# Designing a minibinder against a Pseudomonas ribbon-helix-helix protein

The target was a ribbon-helix-helix domain-containing protein from Pseudomonas, possibly just one domain of it.

Target sequence: MMLRSAERELKLLHREVEIRHDPFVEDFNMTLAQPHSKSVRLNGLATCLRLENVYWNILSGIASSNECSVNAVLSYIDREVHLRYGGVKNFSGLIRVVCVAHLLKGDCLENSHV

Starting minibinder: NYYYYYYYAFNYYYFRRLLLLLGGGYYYYSREAGTRFVQRLLRMSPEEKRRIRKSEGFQKALRDFLNQ

All the structures and binding effects that follow came from computation, and none from measurement.

1. The first mutant had arginine in place of Glu32, in the binder's second helix, and predicted affinity was essentially unchanged. The glutamate had only grazed the target's Phe28 and Met30. Arginine packed against Phe28 and the binder moved, but even a reversal of charge made little difference, so the starting design stayed.

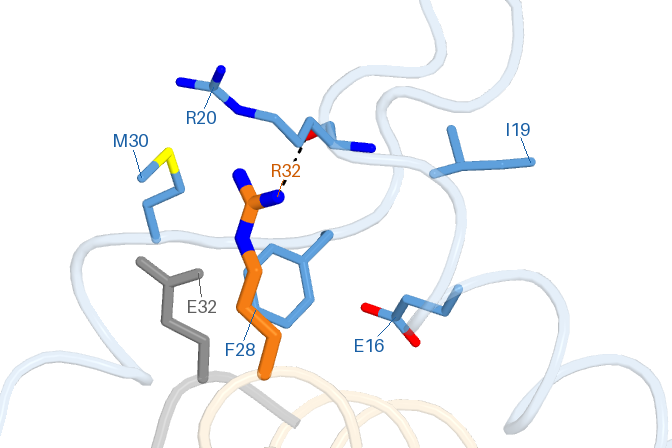
Arginine in place of Glu32 near the target's Phe28 and Met30, with the old side chain gray, the new one orange and target residues blue. Dashes in these pictures mark polar contacts in a single prediction; the text follows the consensus of the predictions, so the two can differ.

2. Alanine in place of Arg17, in the first helix, was predicted to impair binding. The arginine had no steady contact with the target, yet the mutant could not be placed with confidence. The contacts did not explain this, and the swap was dropped.

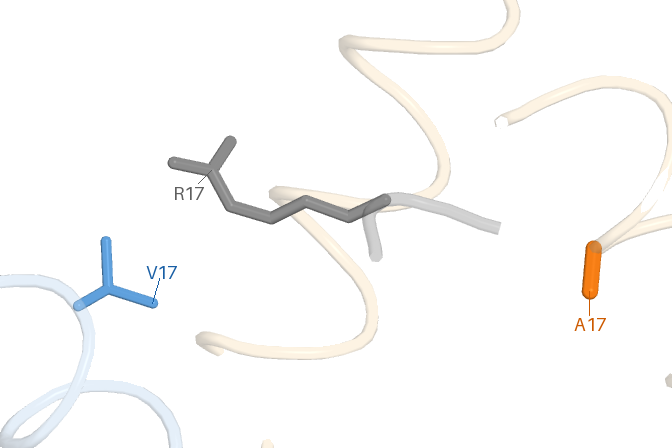
Alanine in place of Arg17, laid onto the earlier pose, near the target's Val17.

3. With glutamine in place of Arg40, in the second helix, predicted affinity held steady. Arginine had made no lasting contact, whereas glutamine, in a shifted pose, packed against the target's His21 and hydrogen-bonded to it. A new polar contact may only repay the cost of shedding water, and this one was not kept.

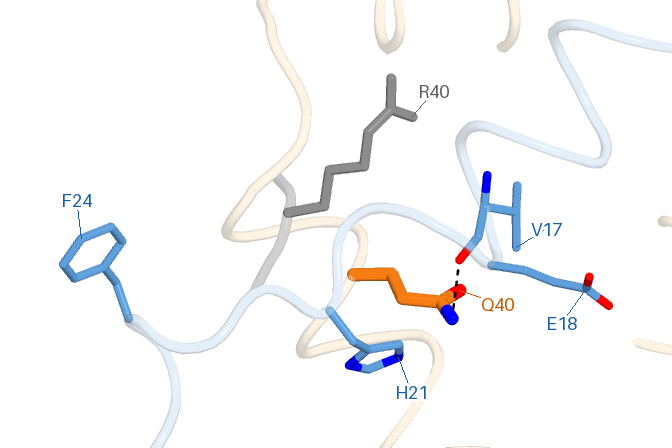
Glutamine in place of Arg40, with the target's Val17, Glu18, His21 and Phe24.

4. Leucine in place of Phe10, in the binder's first strand, also left predicted affinity about level. The phenylalanine had not engaged the target. As the pose changed, leucine met the target's Leu10, and binder Arg17 formed a salt bridge with target Glu18. These additions brought no clear benefit, so phenylalanine remained.

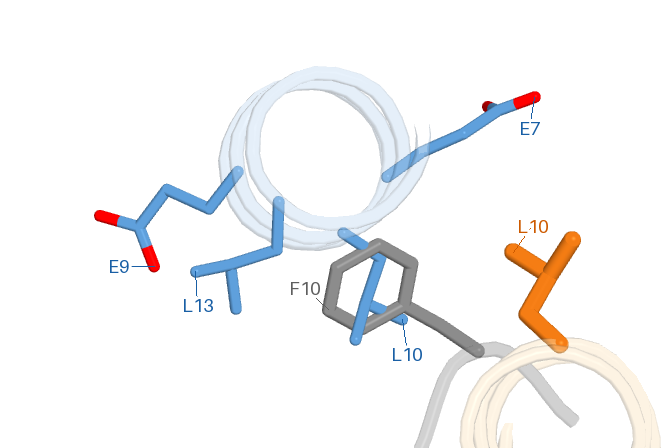
Leucine in place of Phe10, with the target's Leu10 and Leu13.

5. Next came asparagine in place of Lys49, in the third helix, and predicted affinity decreased sharply. Lysine had rested against the target's Leu104, while the mutant had no reliable pose. Asparagine is shorter and uncharged, so it probably could not supply the stretch of hydrocarbon that lysine laid against the leucine. The starting design was still the best design so far.

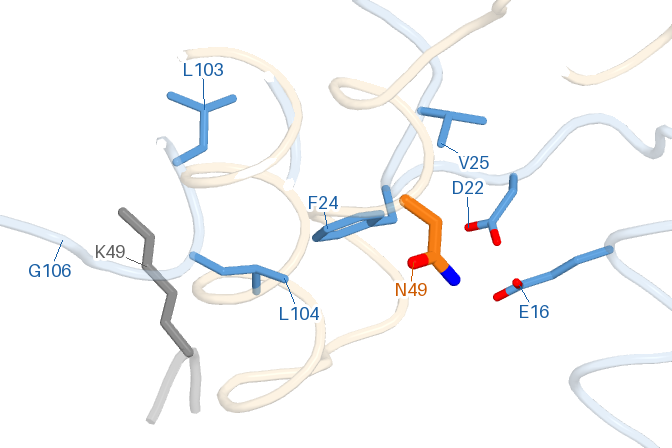
Asparagine in place of Lys49, laid onto the earlier pose, near the target's Leu103 and Leu104.

6. Tyrosine in place of Phe58, in the fourth helix, was predicted to improve binding. Both rings packed against the target's Leu104. The pose shifted, and binder Arg31 lost touch with target Pro35. The swap preserved an aromatic face for the leucine, but the contacts did not reveal what the hydroxyl added. This mutant became the best design so far.

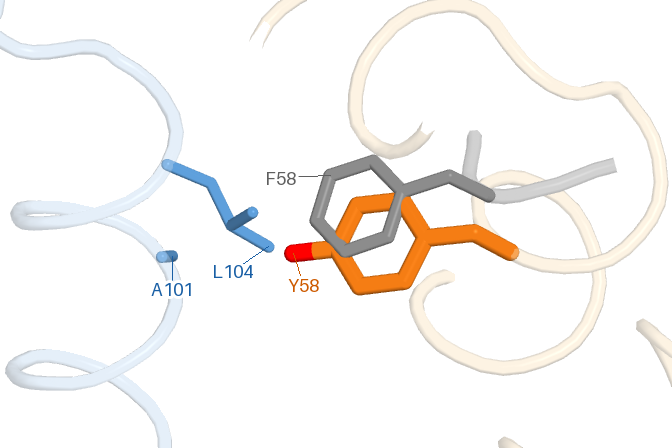
Tyrosine in place of Phe58, beside the target's Ala101 and Leu104.

7. Predicted affinity decreased with phenylalanine in place of Leu41, in the second helix. Leucine had nestled against the target's Val100, Leu103 and Leu104. Phenylalanine, in an altered pose, reached only Val100. The larger, rigid ring apparently fitted this hydrophobic patch less well, and leucine was retained.

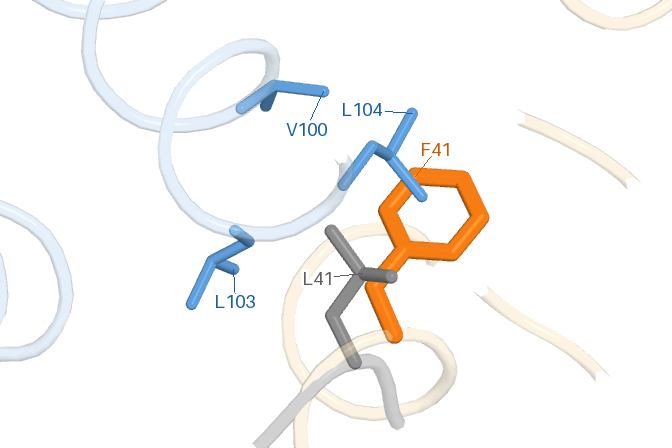
Phenylalanine in place of Leu41, with the old binder laid onto the new pose, by the target's Val100, Leu103 and Leu104.

8. Isoleucine in place of Gly23, at the end of the first helix, was predicted to impair binding. The backbone hydrogen bond to the target's Asn90 survived, and some packing was even added elsewhere, so the contacts offered no explanation. Glycine often ends a helix in a conformation that branched residues adopt poorly, which may have mattered here. The swap was discarded.

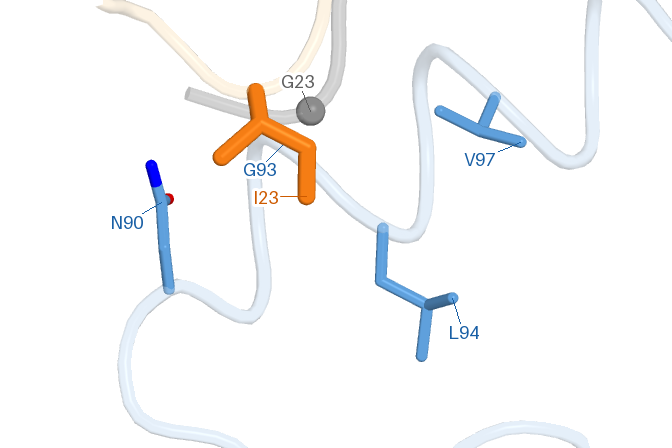
Isoleucine in place of Gly23, with the old binder laid onto the new pose, near the target's Asn90, Gly93 and Val97.

9. With arginine in place of Lys49, predicted affinity increased. Arginine packed against the target's Leu104 as lysine had, while binder Thr35 traded target Phe28 for Glu52. Together with the asparagine mutant, this suggested that the position suited a long, positively charged side chain, although the contacts left arginine's advantage over lysine unexplained. The best design so far now carried Arg49 and Tyr58.

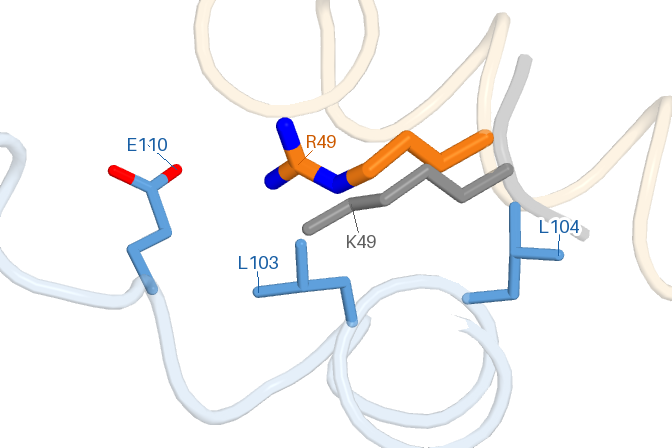
Arginine in place of Lys49, with the target's Leu103, Leu104 and Glu110.

10. Isoleucine in place of Arg40 was predicted to improve binding. Where arginine had found no steady partner, isoleucine packed against the target's Phe28. The pose also shifted: binder Tyr5 packed against and hydrogen-bonded to target Arg20, and binder Tyr6 paired its backbone with target His21. Some packing by binder Thr35 and Gln39 was lost. Since glutamine had made no difference here, the gain probably came from hydrophobic contact or the new strand pairing, rather than from simply removing a charge. Ile40 joined the best design so far.

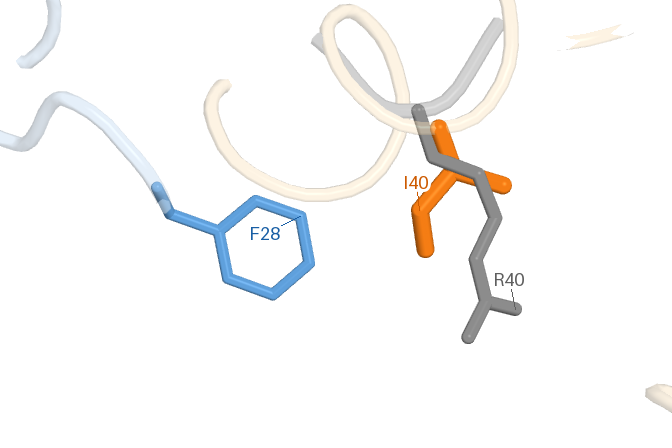
Isoleucine in place of Arg40, with the old binder laid onto the new pose, beside the target's Phe28.

11. Glutamate in place of Tyr26, in a binder loop, had little effect on predicted affinity. Neither side chain made steady contact with the target, which likely explained the tolerance. Binder Tyr8 gained a hydrogen bond to the target's own Glu26, but the swap was not carried forward.

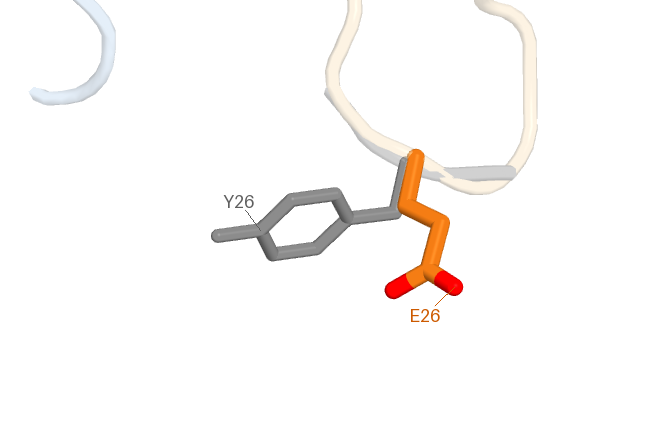
Glutamate in place of Tyr26, with no target residue close enough to be drawn.

12. Tryptophan in place of Phe15, in the first helix, was predicted to impair binding severely. Phenylalanine had stayed clear of the target, whereas tryptophan reached its Val100 and Leu104. The pose changed, however, and binder Tyr5 and Tyr6 lost their hydrogen bonds to target Arg20 and His21. The bulkier ring may have levered the binder away from the target's strand, at a cost that new contacts elsewhere did not cover. Phe15 stayed.

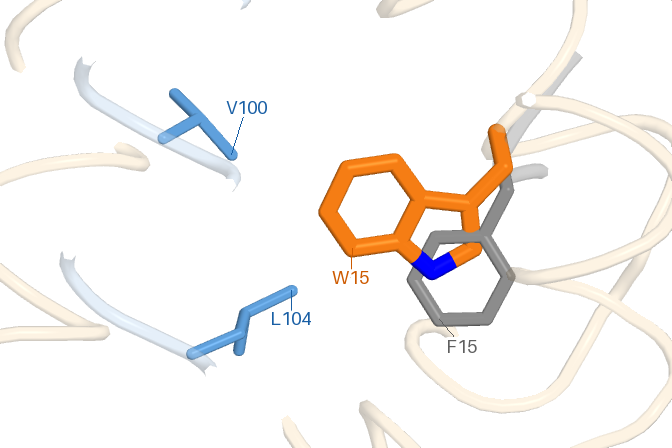
Tryptophan in place of Phe15, with the old binder laid onto the new pose, by the target's Val100 and Leu104.

13. For alanine in place of Gly34, in the second helix, predicted affinity decreased. Both residues merely brushed the target's Tyr55. Some contacts appeared elsewhere, but binder Tyr29 lost its hydrogen bonds to target Glu52 and Arg96, and binder Tyr7 came off target Glu18. Even a methyl group may have been enough to disturb the nearby fit, so glycine was kept.

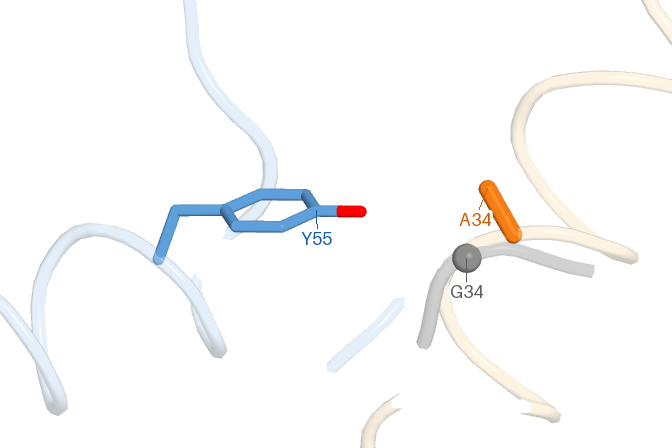
Alanine in place of Gly34, next to the target's Tyr55.

14. Serine in place of Tyr6, in the first strand, left predicted affinity much as it was. The ring's packing against the target's His21 and Pro23 disappeared, as did the hydrogen bond from binder Tyr5 to target Arg20. The backbone pairing with His21 held, and binder Arg53 gained a salt bridge to target Asp107. The backbone seemed to matter more than the side chain here, and the best design so far was unchanged.

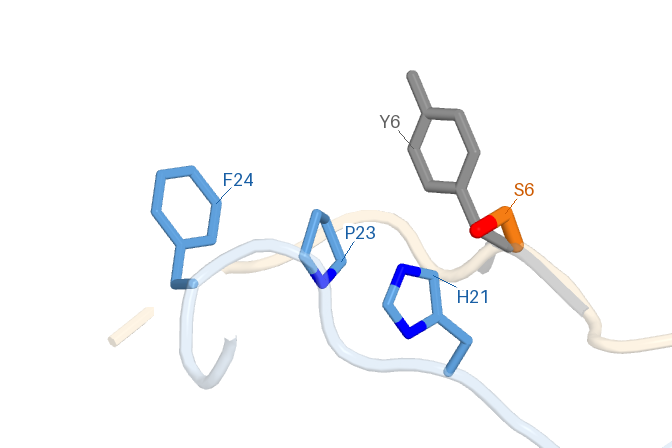
Serine in place of Tyr6, with the target's His21, Pro23 and Phe24.

15. Predicted affinity also barely moved with phenylalanine in place of Tyr6. This mutant kept the backbone pairing with the target's His21 and the packing against His21 and Pro23, though binder Tyr5 again lost its hydrogen bond to target Arg20. Both that bond and the hydroxyl of Tyr6 appeared dispensable. With nothing gained, tyrosine stayed.

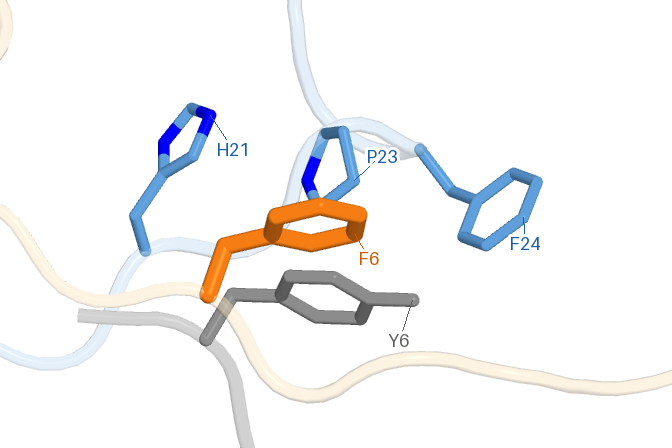
Phenylalanine in place of Tyr6, with the target's His21, Pro23 and Phe24.

16. With glutamate in place of Ile52, in the third helix, predicted affinity decreased steeply. Isoleucine had bridged the target's Ile19 and Leu104, and without it no confident pose emerged. Burying a carboxylate between hydrophobic side chains is costly, which probably accounted for the result. The swap was rejected.

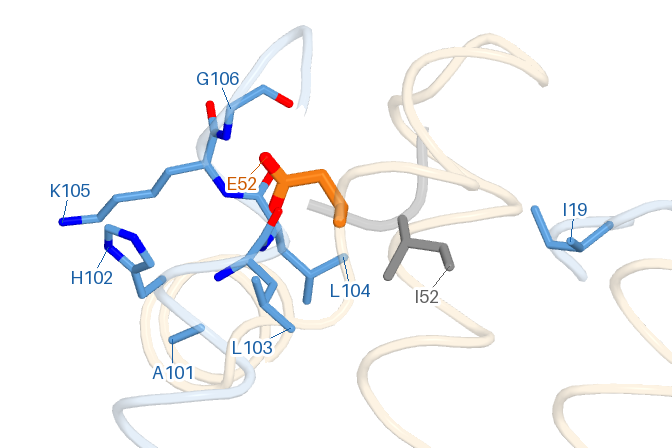
Glutamate in place of Ile52, laid onto the earlier pose, near the target's Ile19 and Leu104.

17. Leucine in place of Tyr58 was predicted to impair binding. Tyrosine had packed against the target's Leu104, but leucine scarcely reached it. Binder Tyr5 also lost its hydrogen bond to target Arg20, a loss that earlier mutants had tolerated. Because phenylalanine had reached Leu104 too, an aromatic ring seemed the better size and shape, and Tyr58 was retained.

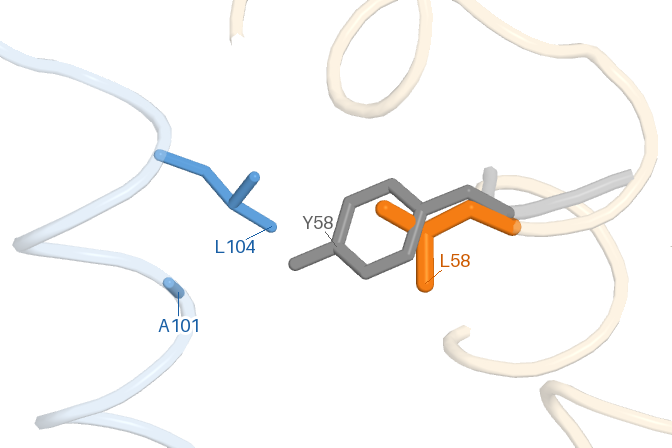
Leucine in place of Tyr58, beside the target's Ala101 and Leu104.

18. Methionine in place of Tyr8, in the first strand, brought a large decrease in predicted affinity. Tyrosine had paired its backbone with the target's Ile19, and had packed against and hydrogen-bonded to His21. Methionine made no steady contact, the pose shifted, and binder Tyr5 and Tyr6 lost their hydrogen bonds to the target as well. The tyrosine side chain probably helped hold the strands together, and it was kept.

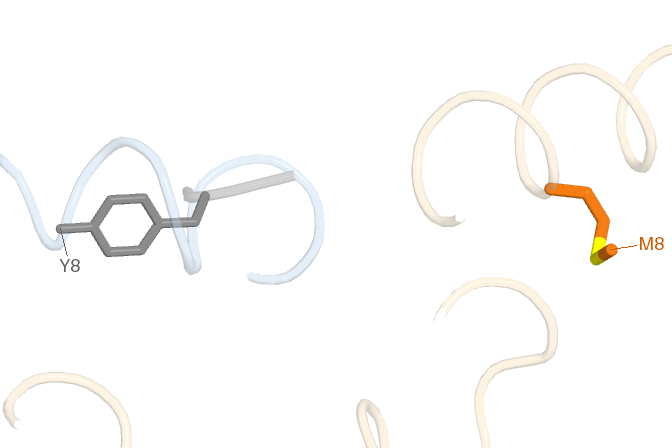
Methionine in place of Tyr8, with the old binder laid onto the new pose and no target residue close enough to be drawn.

The best design overall was the tenth mutant, with isoleucine in place of Arg40, arginine in place of Lys49 and tyrosine in place of Phe58. Its predicted affinity was far higher than that of the starting design, and its interface was modelled with confidence.

Final sequence: NYYYYYYYAFNYYYFRRLLLLLGGGYYYYSREAGTRFVQILLRMSPEERRRIRKSEGYQKALRDFLNQ

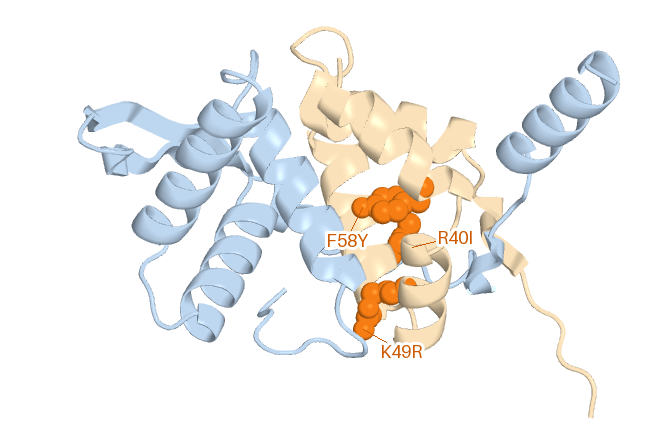
The final complex, with the target pale blue, the binder pale orange and the side chains that differ from the start as orange spheres.

So what did this target want from a binder? Above all, the predictions favored close packing on its Val100, Leu103 and Leu104. The binder supplied this with leucine at 41, a long basic side chain at 49, hydrophobic isoleucine at 52 and an aromatic ring at 58, where tyrosine did best. They also favored isoleucine at 40, against the target's Phe28, and a binder strand paired with the target's Val17 to His21. In that strand Tyr8 appeared essential, while position 6 tolerated both a small side chain and a ring.

The predictions argued against a negative charge at binder position 52, shorter side chains at 17, 49 and 58, and added bulk at Phe15, Gly23, Gly34 and Leu41. Extra contacts alone were a poor guide to predicted affinity, especially when they came at the expense of the strand pairing.